# Fitting a nanobody to an S-protein homolog

The starting design is a 113-residue nanobody (VHH) modelled against an S-protein homolog from fabids, with its three CDR loops lying mostly across the target's strands. The target sequence may be one domain of the protein. All structures and binding effects described here come from computation, not from experiment.

Target: MTVNITNEISGVNNQLTVHCKSGDDDLGVHKLPHLVSYTFTFRPNFWGSTLFYCKFQWSSWLHYFDIYKDSRDNLRCNQTLCLWIISEKGICMFNYDTKNYDYCYAWPLAK

Starting nanobody: DVQLVESGGGLVQPGGSLRLSCAASESIFRYNPMAWYRQGPGEQRELVAVILNNVPPYYADSVKGRFTISRDNAKNMVYLLMSNLRPEDTAVYYCNRLVGGPWGQGTQVTVSS

A model of the two together, with the target as the first chain:
Amino acid sequence: MTVNITNEISGVNNQLTVHCKSGDDDLGVHKLPHLVSYTFTFRPNFWGSTLFYCKFQWSSWLHYFDIYKDSRDNLRCNQTLCLWIISEKGICMFNYDTKNYDYCYAWPLAK
Amino acid sequence: DVQLVESGGGLVQPGGSLRLSCAASESIFRYNPMAWYRQGPGEQRELVAVILNNVPPYYADSVKGRFTISRDNAKNMVYLLMSNLRPEDTAVYYCNRLVGGPWGQGTQVTVSS
């Protein structure tokens, strides 16, 4: 399984800092300029309980998101590739059925 | 203004092969995943293949085992080797980032007897 995260944050101070972890792994801190991507690969565990969660920071904003959950994402990612875009309004994943980034989750309004 | 120039399309018989090329104008593209899309007559543009950094490429099920995506980062080039072509592969082929537009003019591939 592969997860790809692309920085679509626009405006000033649009560098996206990404820090993803699972129960077993710390994937480190990655700073993404506008339109640059971070990609990582893993094998889902036998129990179907694989979870990766990420901290996203840009400008004065800080948000957390479960970037991969087996229960939500295994079938959505065509069992192969999860494509995410990050914007000021939220995070969206590519939908292979509609061919659009329409699995969207809004960021909370409070910091 | 990003320039993406697709080339290498043409008319080919079923079972034939073509190699498409994509020239990108900016070096930032060599650090990003790049993709080939295609749009058949009356259809929505669909994702065909993705070349990623340091992981295996992705292929749509309809092209697995027949198409190979590759890149030359020194030249900012992306390629799609298409083999065992079928009439349903007839489309305009586009290269781009995973996030969409702006789009180039594309290159027409026509598979017909």

Numbering is sequential along each chain and follows no antibody scheme. In CDR1, Ile28, Asn32 and Pro33 meet the target's Leu35 to Ser37 stretch. In CDR2, Val50 and Tyr58 rest on the target's Leu81. In CDR3, Arg97 forms a salt bridge with the target's Glu8, while Leu98 and Val99 supply nonpolar contacts. Every swap is in the binder and is made on the current lead, the best design so far, which is initially this one.

## CDR3 and the neighbouring loops

What does V99P do in CDR3? Computed binding stays about level, so the starting design remains the current lead. Proline keeps valine's contacts with the target's Thr6, Glu8 and Ile85 and adds Tyr101, but the binder's Leu98 loses its backbone hydrogen bond to that tyrosine. The gain and loss may offset each other.

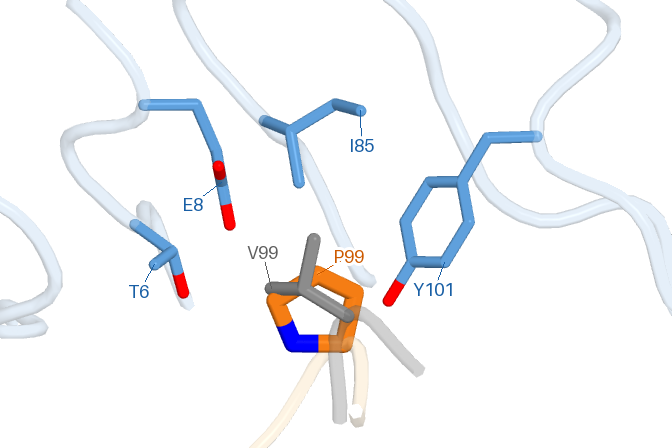
V99P beside the target's Thr6, Glu8, Ile85 and Tyr101, with the old side chain gray, the new one orange and target residues blue. Throughout, dashed lines are the polar contacts of just the one model drawn; only those that persist from model to model count as bonds in the text.

How does P33N/L52Y/R97Q, one swap in each CDR, fare? It is predicted to destabilize the complex, and no reliable pose emerges. In the current lead, Pro33 rests on the target's Ser37, Leu52 grazes Thr2, Asn4 and Leu81, and Arg97 pairs with Glu8. Neutral glutamine cannot form that salt bridge, though the other swaps may matter too.

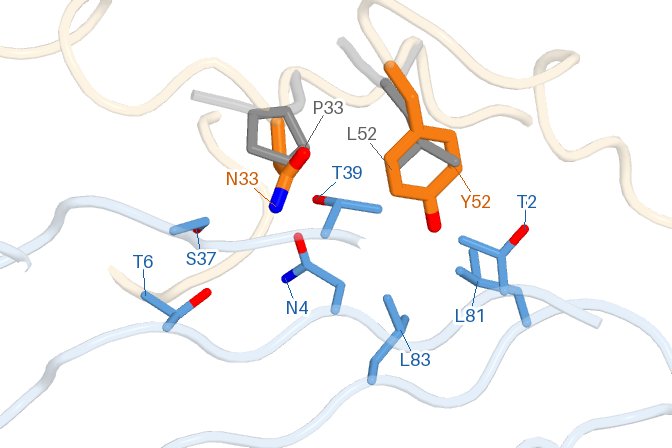
L52Y and P33N, laid onto the earlier design's pose, near the target's Asn4, Ser37 and Leu81.

What about P33G/L98N, in CDR1 and CDR3? Computed binding goes down, and the binder's placement becomes uncertain. Glycine removes the ring that touched the target's Ser37, and polar asparagine replaces the leucine against its Leu83. A looser loop or a poorer nonpolar match could be responsible.

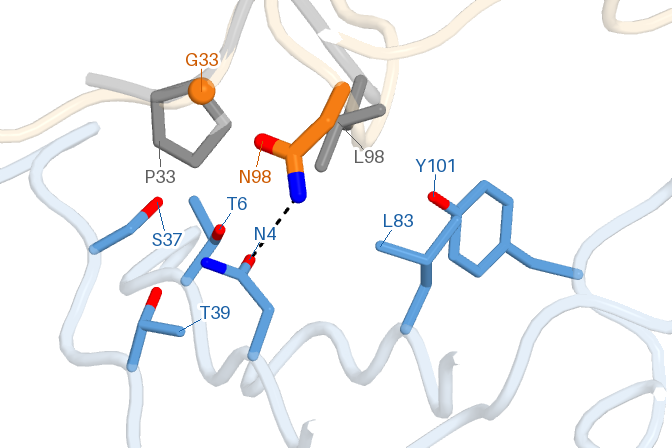
L98N and P33G with the target's Ser37, Leu83 and Tyr101.

How does N32G/V55N affect CDR1 and CDR2? This design is expected to be a weaker binder, with no dependable docking. Asn32 hydrogen-bonds to the backbone of the target's Leu35 and Ser37, using a side chain that glycine lacks. Val55 only brushes the target's Thr2, Thr39 and Thr41, but its share in the result is not isolated.

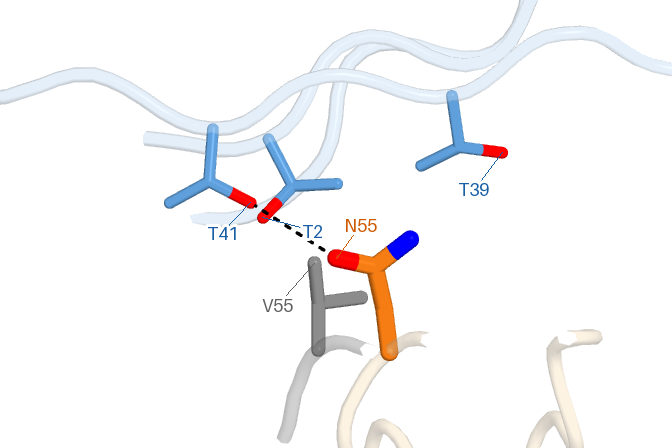
V55N near the target's Thr2, Thr39 and Thr41.

What follows from Y58S/R97K/L98D, in CDR2 and CDR3? Computed binding falls, and the model settles on no clear arrangement. Serine gives up a tyrosine that hydrogen-bonds to the target's Asn78 and lies against Thr80, Leu81 and Tyr96. Lysine keeps arginine's charge with different geometry, while aspartate brings a charge to where Leu98 met the target's Leu83. Any of these could hurt.

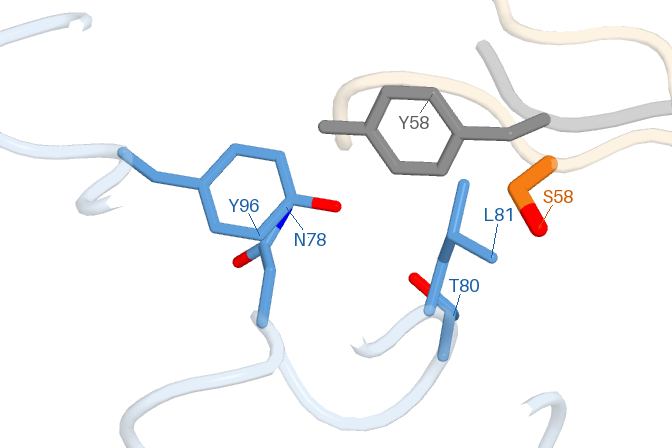
Y58S with the target's Asn78, Thr80, Leu81 and Tyr96.

Does N32S/Y58F/V99Q, spread across the CDRs, change the picture? The swaps are predicted to destabilize the complex and leave its geometry unresolved. Serine has less reach toward the target's backbone than Asn32, phenylalanine lacks the hydroxyl for bonding to the target's Asn78, and glutamine is more polar than the valine beside its Ile85. Their separate effects are unknown.

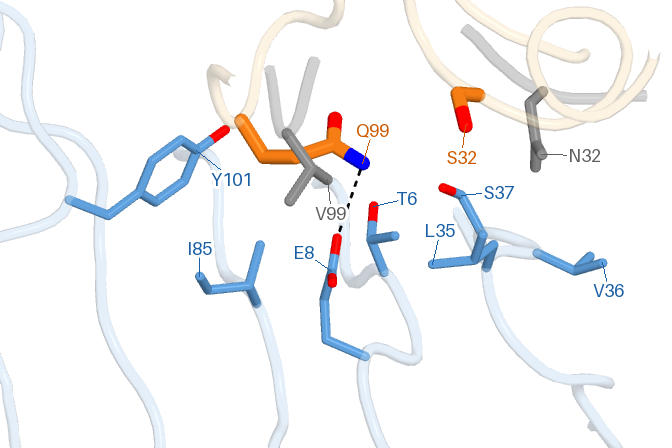
V99Q and N32S with the target's Glu8, Leu35, Ser37 and Ile85.

What does L98R do alone? Computed binding drops, again without a trustworthy pose. This CDR3 leucine sits against the target's Leu83, with its backbone bonded to Tyr101. A long, charged side chain probably suits that nonpolar spot poorly, even with the target's Glu8 nearby.

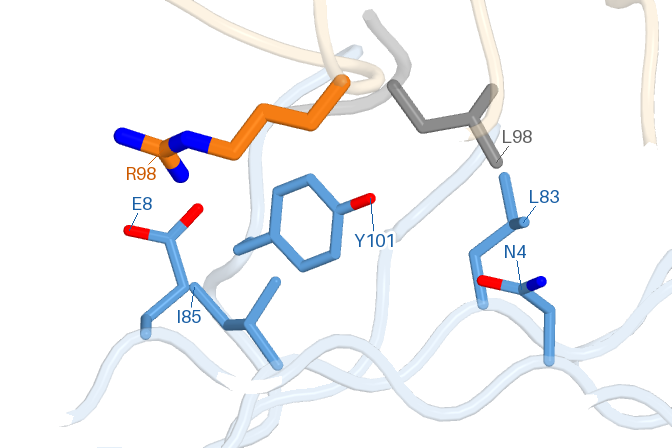
L98R among the target's Glu8, Leu83, Ile85 and Tyr101.

And Y58S/V99K, in CDR2 and CDR3? A weaker binder is expected, and its position is unclear, so the starting design is still the current lead. Serine again removes the ring lying on the target's Leu81 and Tyr96. Lysine might seem a partner for the target's Glu8, but it also replaces a nonpolar contact with Ile85.

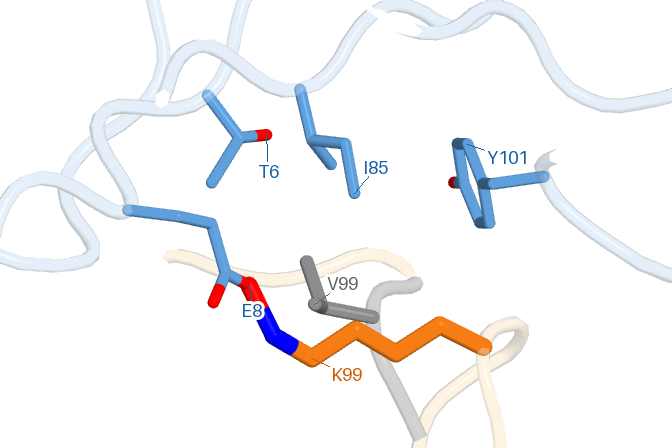
V99K with the target's Thr6, Glu8, Ile85 and Tyr101.

## CDR2 and the loops on either side

What happens with F29S/L52V, in CDR1 and CDR2? Computed binding goes up sharply, and this design becomes the current lead. Val52 settles on the target's Leu81, which leucine only grazed, while neither residue at position 29 makes lasting contact. The pose shifts. The binder's Arg30 replaces Ile28 on the target's Val36 and bonds backbone to backbone with Ser37. Its Asn32 trades the earlier bonds to the target's backbone at Leu35 and Ser37 for bonds from its own backbone to Thr6 and Ser37. A shorter side chain at 52 may allow closer seating, but Ser29 could also reshape CDR1.

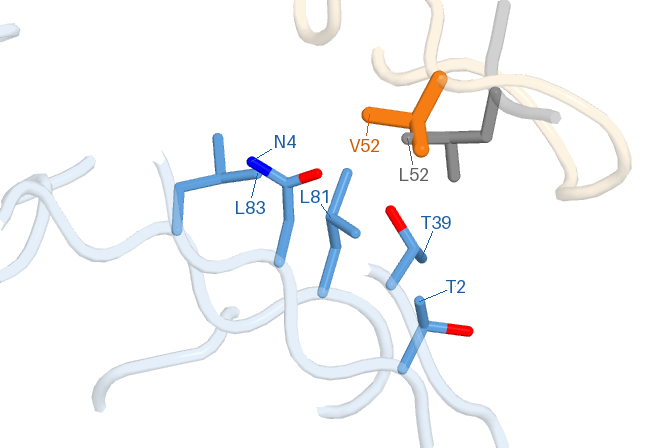
L52V near the target's Thr2, Asn4, Leu81 and Leu83.

How does the current lead respond to V55K/L98I/V99I? The swaps are predicted to destabilize the complex severely, and no convincing pose remains. In CDR2, lysine replaces a valine on the target's Thr2. In CDR3, Leu98 now lies against the target's Phe94 and Tyr101, and Val99 against Glu8, Ile85 and Tyr101. The isoleucines stay nonpolar, so their shape, or the lysine, may be the trouble.

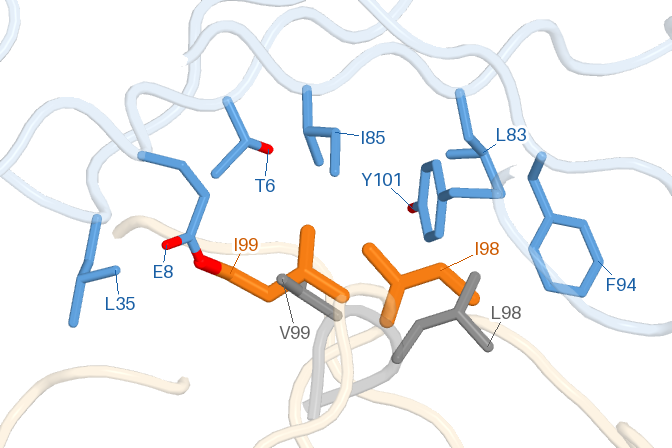
V99I and L98I with the target's Glu8, Ile85, Phe94 and Tyr101.

## Around the target's Leu35 and Ser37

What comes of N32T/R97L, in CDR1 and CDR3? Computed binding goes down steeply. Thr32 bonds to the backbone of the target's Leu35 in place of the bonds to Thr6 and Ser37, and Leu97 merely skims Leu35, with no salt bridge. The binder shifts, losing its Arg30 and Val52 contacts. New ones with the target's Asn4 and Thr6 apparently do not compensate.

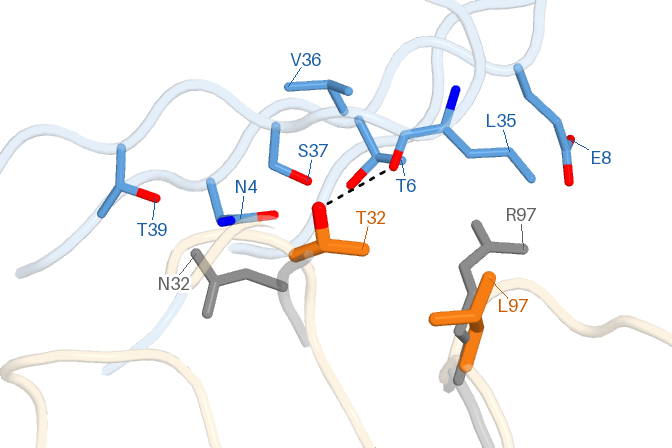
N32T and R97L with the target's Thr6, Glu8, Leu35 and Ser37.

How does Y31L/R97N/V99I fare in the same loops? It is expected to be a much weaker binder. Leu31 hardly reaches the target's Leu35, where tyrosine packed, and Asn97 holds no stable contact. Ile99 keeps the target's Glu8 but exchanges Ile85 and Tyr101 for Leu35. The missing salt bridge is one plausible cause among these changes.

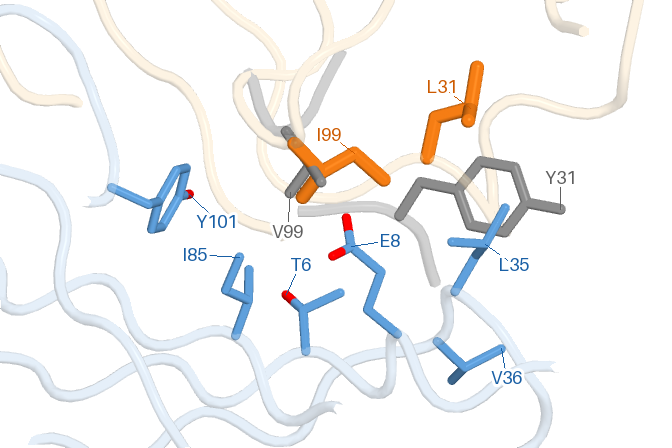
V99I and Y31L with the target's Glu8, Leu35, Ile85 and Tyr101.

What does N32K do alone in CDR1? It is predicted to destabilize the complex. Lysine leans on the target's Ser37 without the backbone hydrogen bonds that Asn32 made. The binder gains contacts through Leu47 and Val50, but Arg97 loses the target's Glu8 and Val99 loses Ile85. The long side chain seems to disturb the fit well beyond its own site.

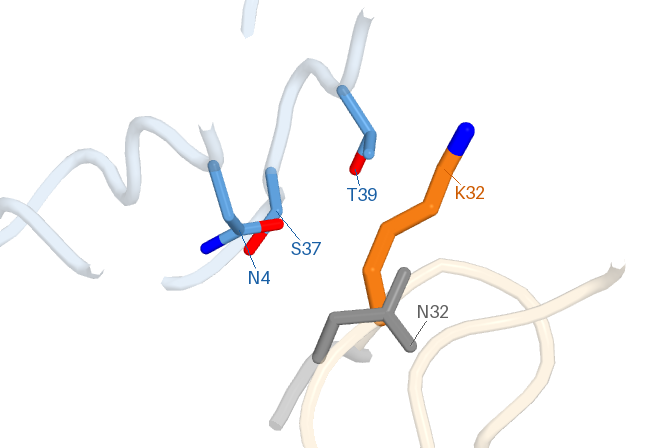
N32K beside the target's Asn4, Ser37 and Thr39.

## Contacts from the target's Thr2 to its Tyr101

What is the effect of V55A in CDR2? Computed binding is essentially unchanged, and the current lead stays. Alanine touches the target's Thr2 just as valine does, suggesting that the extra methyl groups contribute little.

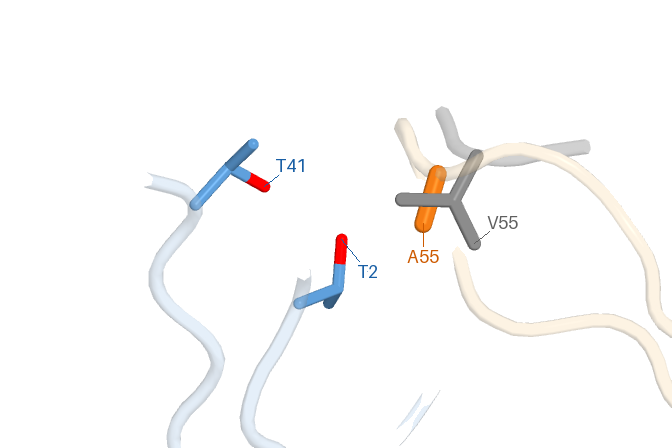
V55A with the target's Thr2 and Thr41.

How about R97I in CDR3? A far weaker binder is expected, and it cannot be placed with confidence. Isoleucine could in principle rest on the target's Leu35, as arginine does, but cannot pair with Glu8. This single swap is the clearest sign that arginine's charge and reach matter.

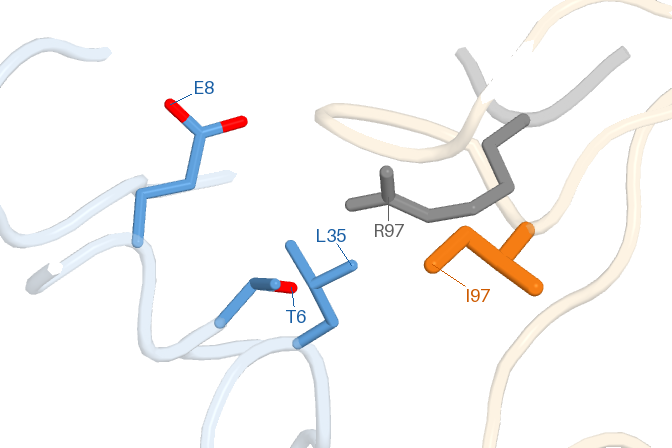
R97I near the target's Thr6, Glu8 and Leu35.

What happens with V52L/L98A, in CDR2 and CDR3? Computed binding falls a long way. The restored Leu52 meets the target's Asn4 instead of Leu81, and Ala98 makes a backbone bond to Tyr101 but loses the packing on it and Phe94. Despite some new contacts, the binder's Arg30 and Asn32 lose backbone bonds to the target's Ser37 and Thr6, respectively. The result fits a preference for valine at 52, though the lost leucine at 98 could equally explain it.

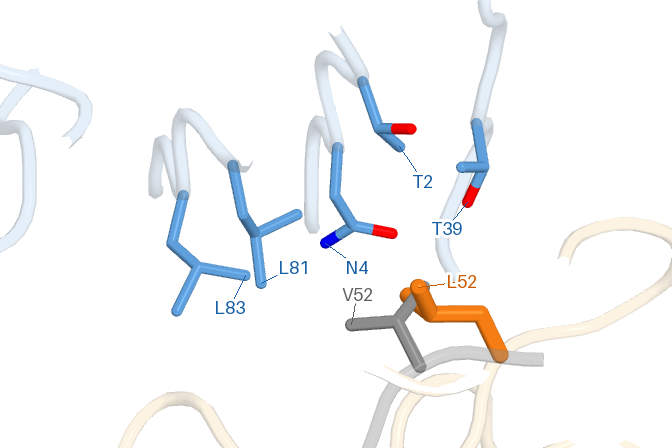
V52L with the target's Asn4, Leu81 and Leu83.

What does R30I do in CDR1? The swap is predicted to destabilize the complex. Arg30 lies on the target's Val36 and bonds to the backbone of Ser37, whereas isoleucine keeps no lasting contact. The binder's Asn32 also loses the target's Thr6, which Val99 now touches. Isoleucine's branching may alter the loop's shape, which would explain how a side-chain swap costs backbone bonds.

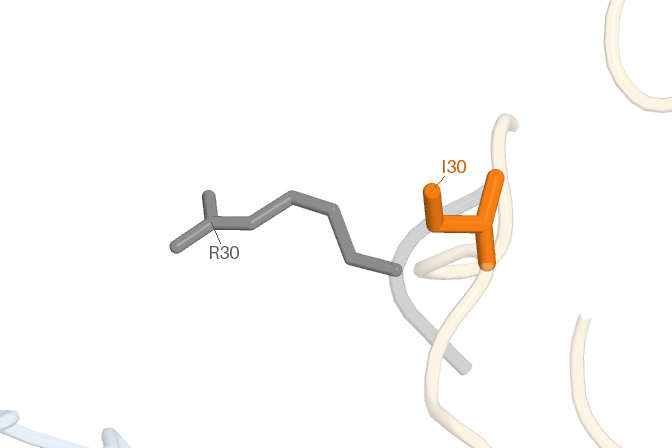
R30I, with the old binder laid onto the new pose and no target residue close enough to be drawn.

How does M34L/V55A/P56R, in CDR1 and CDR2, compare? It is predicted to stabilize the complex and becomes the current lead. Position 34 stays clear of the target, Ala55 retains the contact with its Thr2, and Arg56 just brushes its Thr80 and Leu81, where proline had no stable contact. The binder's Arg30 and Asn32 gain hydrogen bonds to the target's Ser37. Since V55A alone was neutral, the other swaps or the combination probably help, perhaps by adjusting the loops.

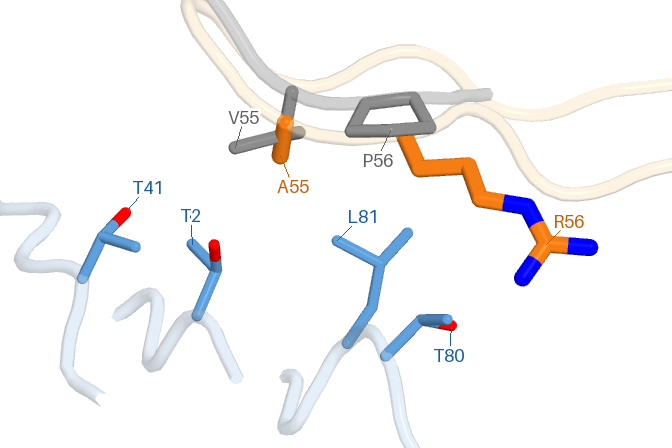
V55A and P56R with the target's Thr2, Thr41, Thr80 and Leu81.

What does V99Y do in CDR3? Computed binding goes up, and the swap is carried forward. Tyrosine touches the same target residues as valine: Glu8, Ile85 and Tyr101. Its ring may cover them more fully, but the contacts alone do not explain the gain.

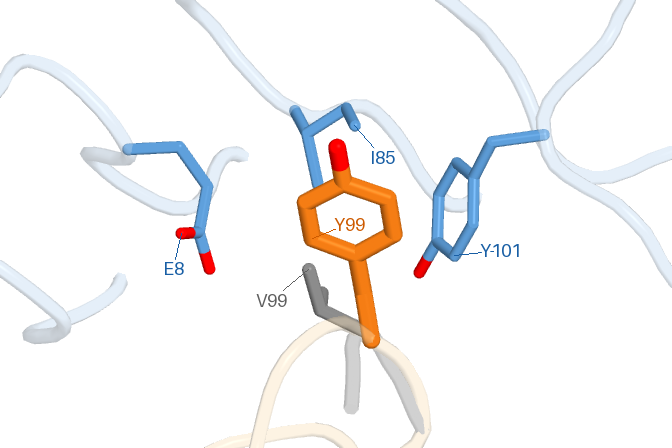
V99Y with the target's Glu8, Ile85 and Tyr101.

## What this target wants

The best design overall carries F29S/M34L/L52V/V55A/P56R/V99Y. Its interface is modelled with confidence, and it is expected to be a much stronger binder than the start.

Final nanobody: DVQLVESGGGLVQPGGSLRLSCAASESISRYNPLAWYRQGPGEQRELVAVIVNNARPYYADSVKGRFTISRDNAKNMVYLLMSNLRPEDTAVYYCNRLYGGPWGQGTQVTVSS

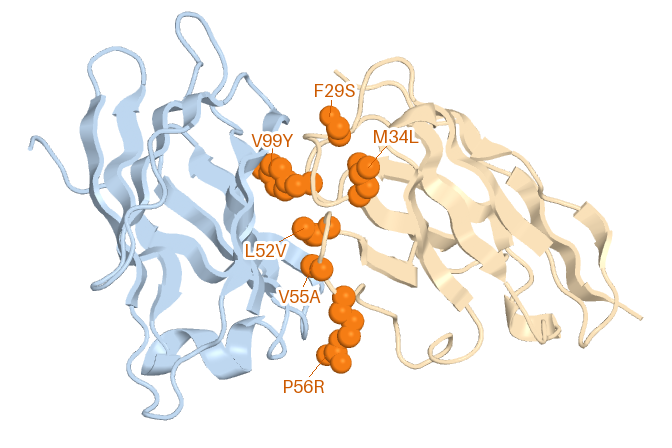
The whole final complex, with the target pale blue, the binder pale orange and side chains that differ from the start as orange spheres.

In CDR3, the predictions favor Arg97 paired with the target's Glu8, Leu98 against its Phe94 and Tyr101, and an aromatic Tyr99 over its Glu8, Ile85 and Tyr101. In CDR1, they favor Arg30 on the target's Val36 and Ser37, and a compact, polar Asn32 whose backbone bonds to the target's Asn4, Thr6 and Ser37.

In CDR2, they favor a short, nonpolar Val52 on the target's Leu81, with alanine sufficient at 55. Ser29, Leu34 and Arg56 accompany the predicted gains, but like Val52 they were never tested alone. Nor were the binder's Tyr31, Pro33 and Tyr58, which finally rest on the target's Val36, Leu83 and Tyr96, respectively, and seem worth keeping.

The single swaps argue against isoleucine at binder positions 30 and 97, and against long, positively charged side chains at 32 and 98. Above all, the predictions favor designs that preserve both the salt bridge to the target's Glu8 and the hydrogen bonds from CDR1 to its strands.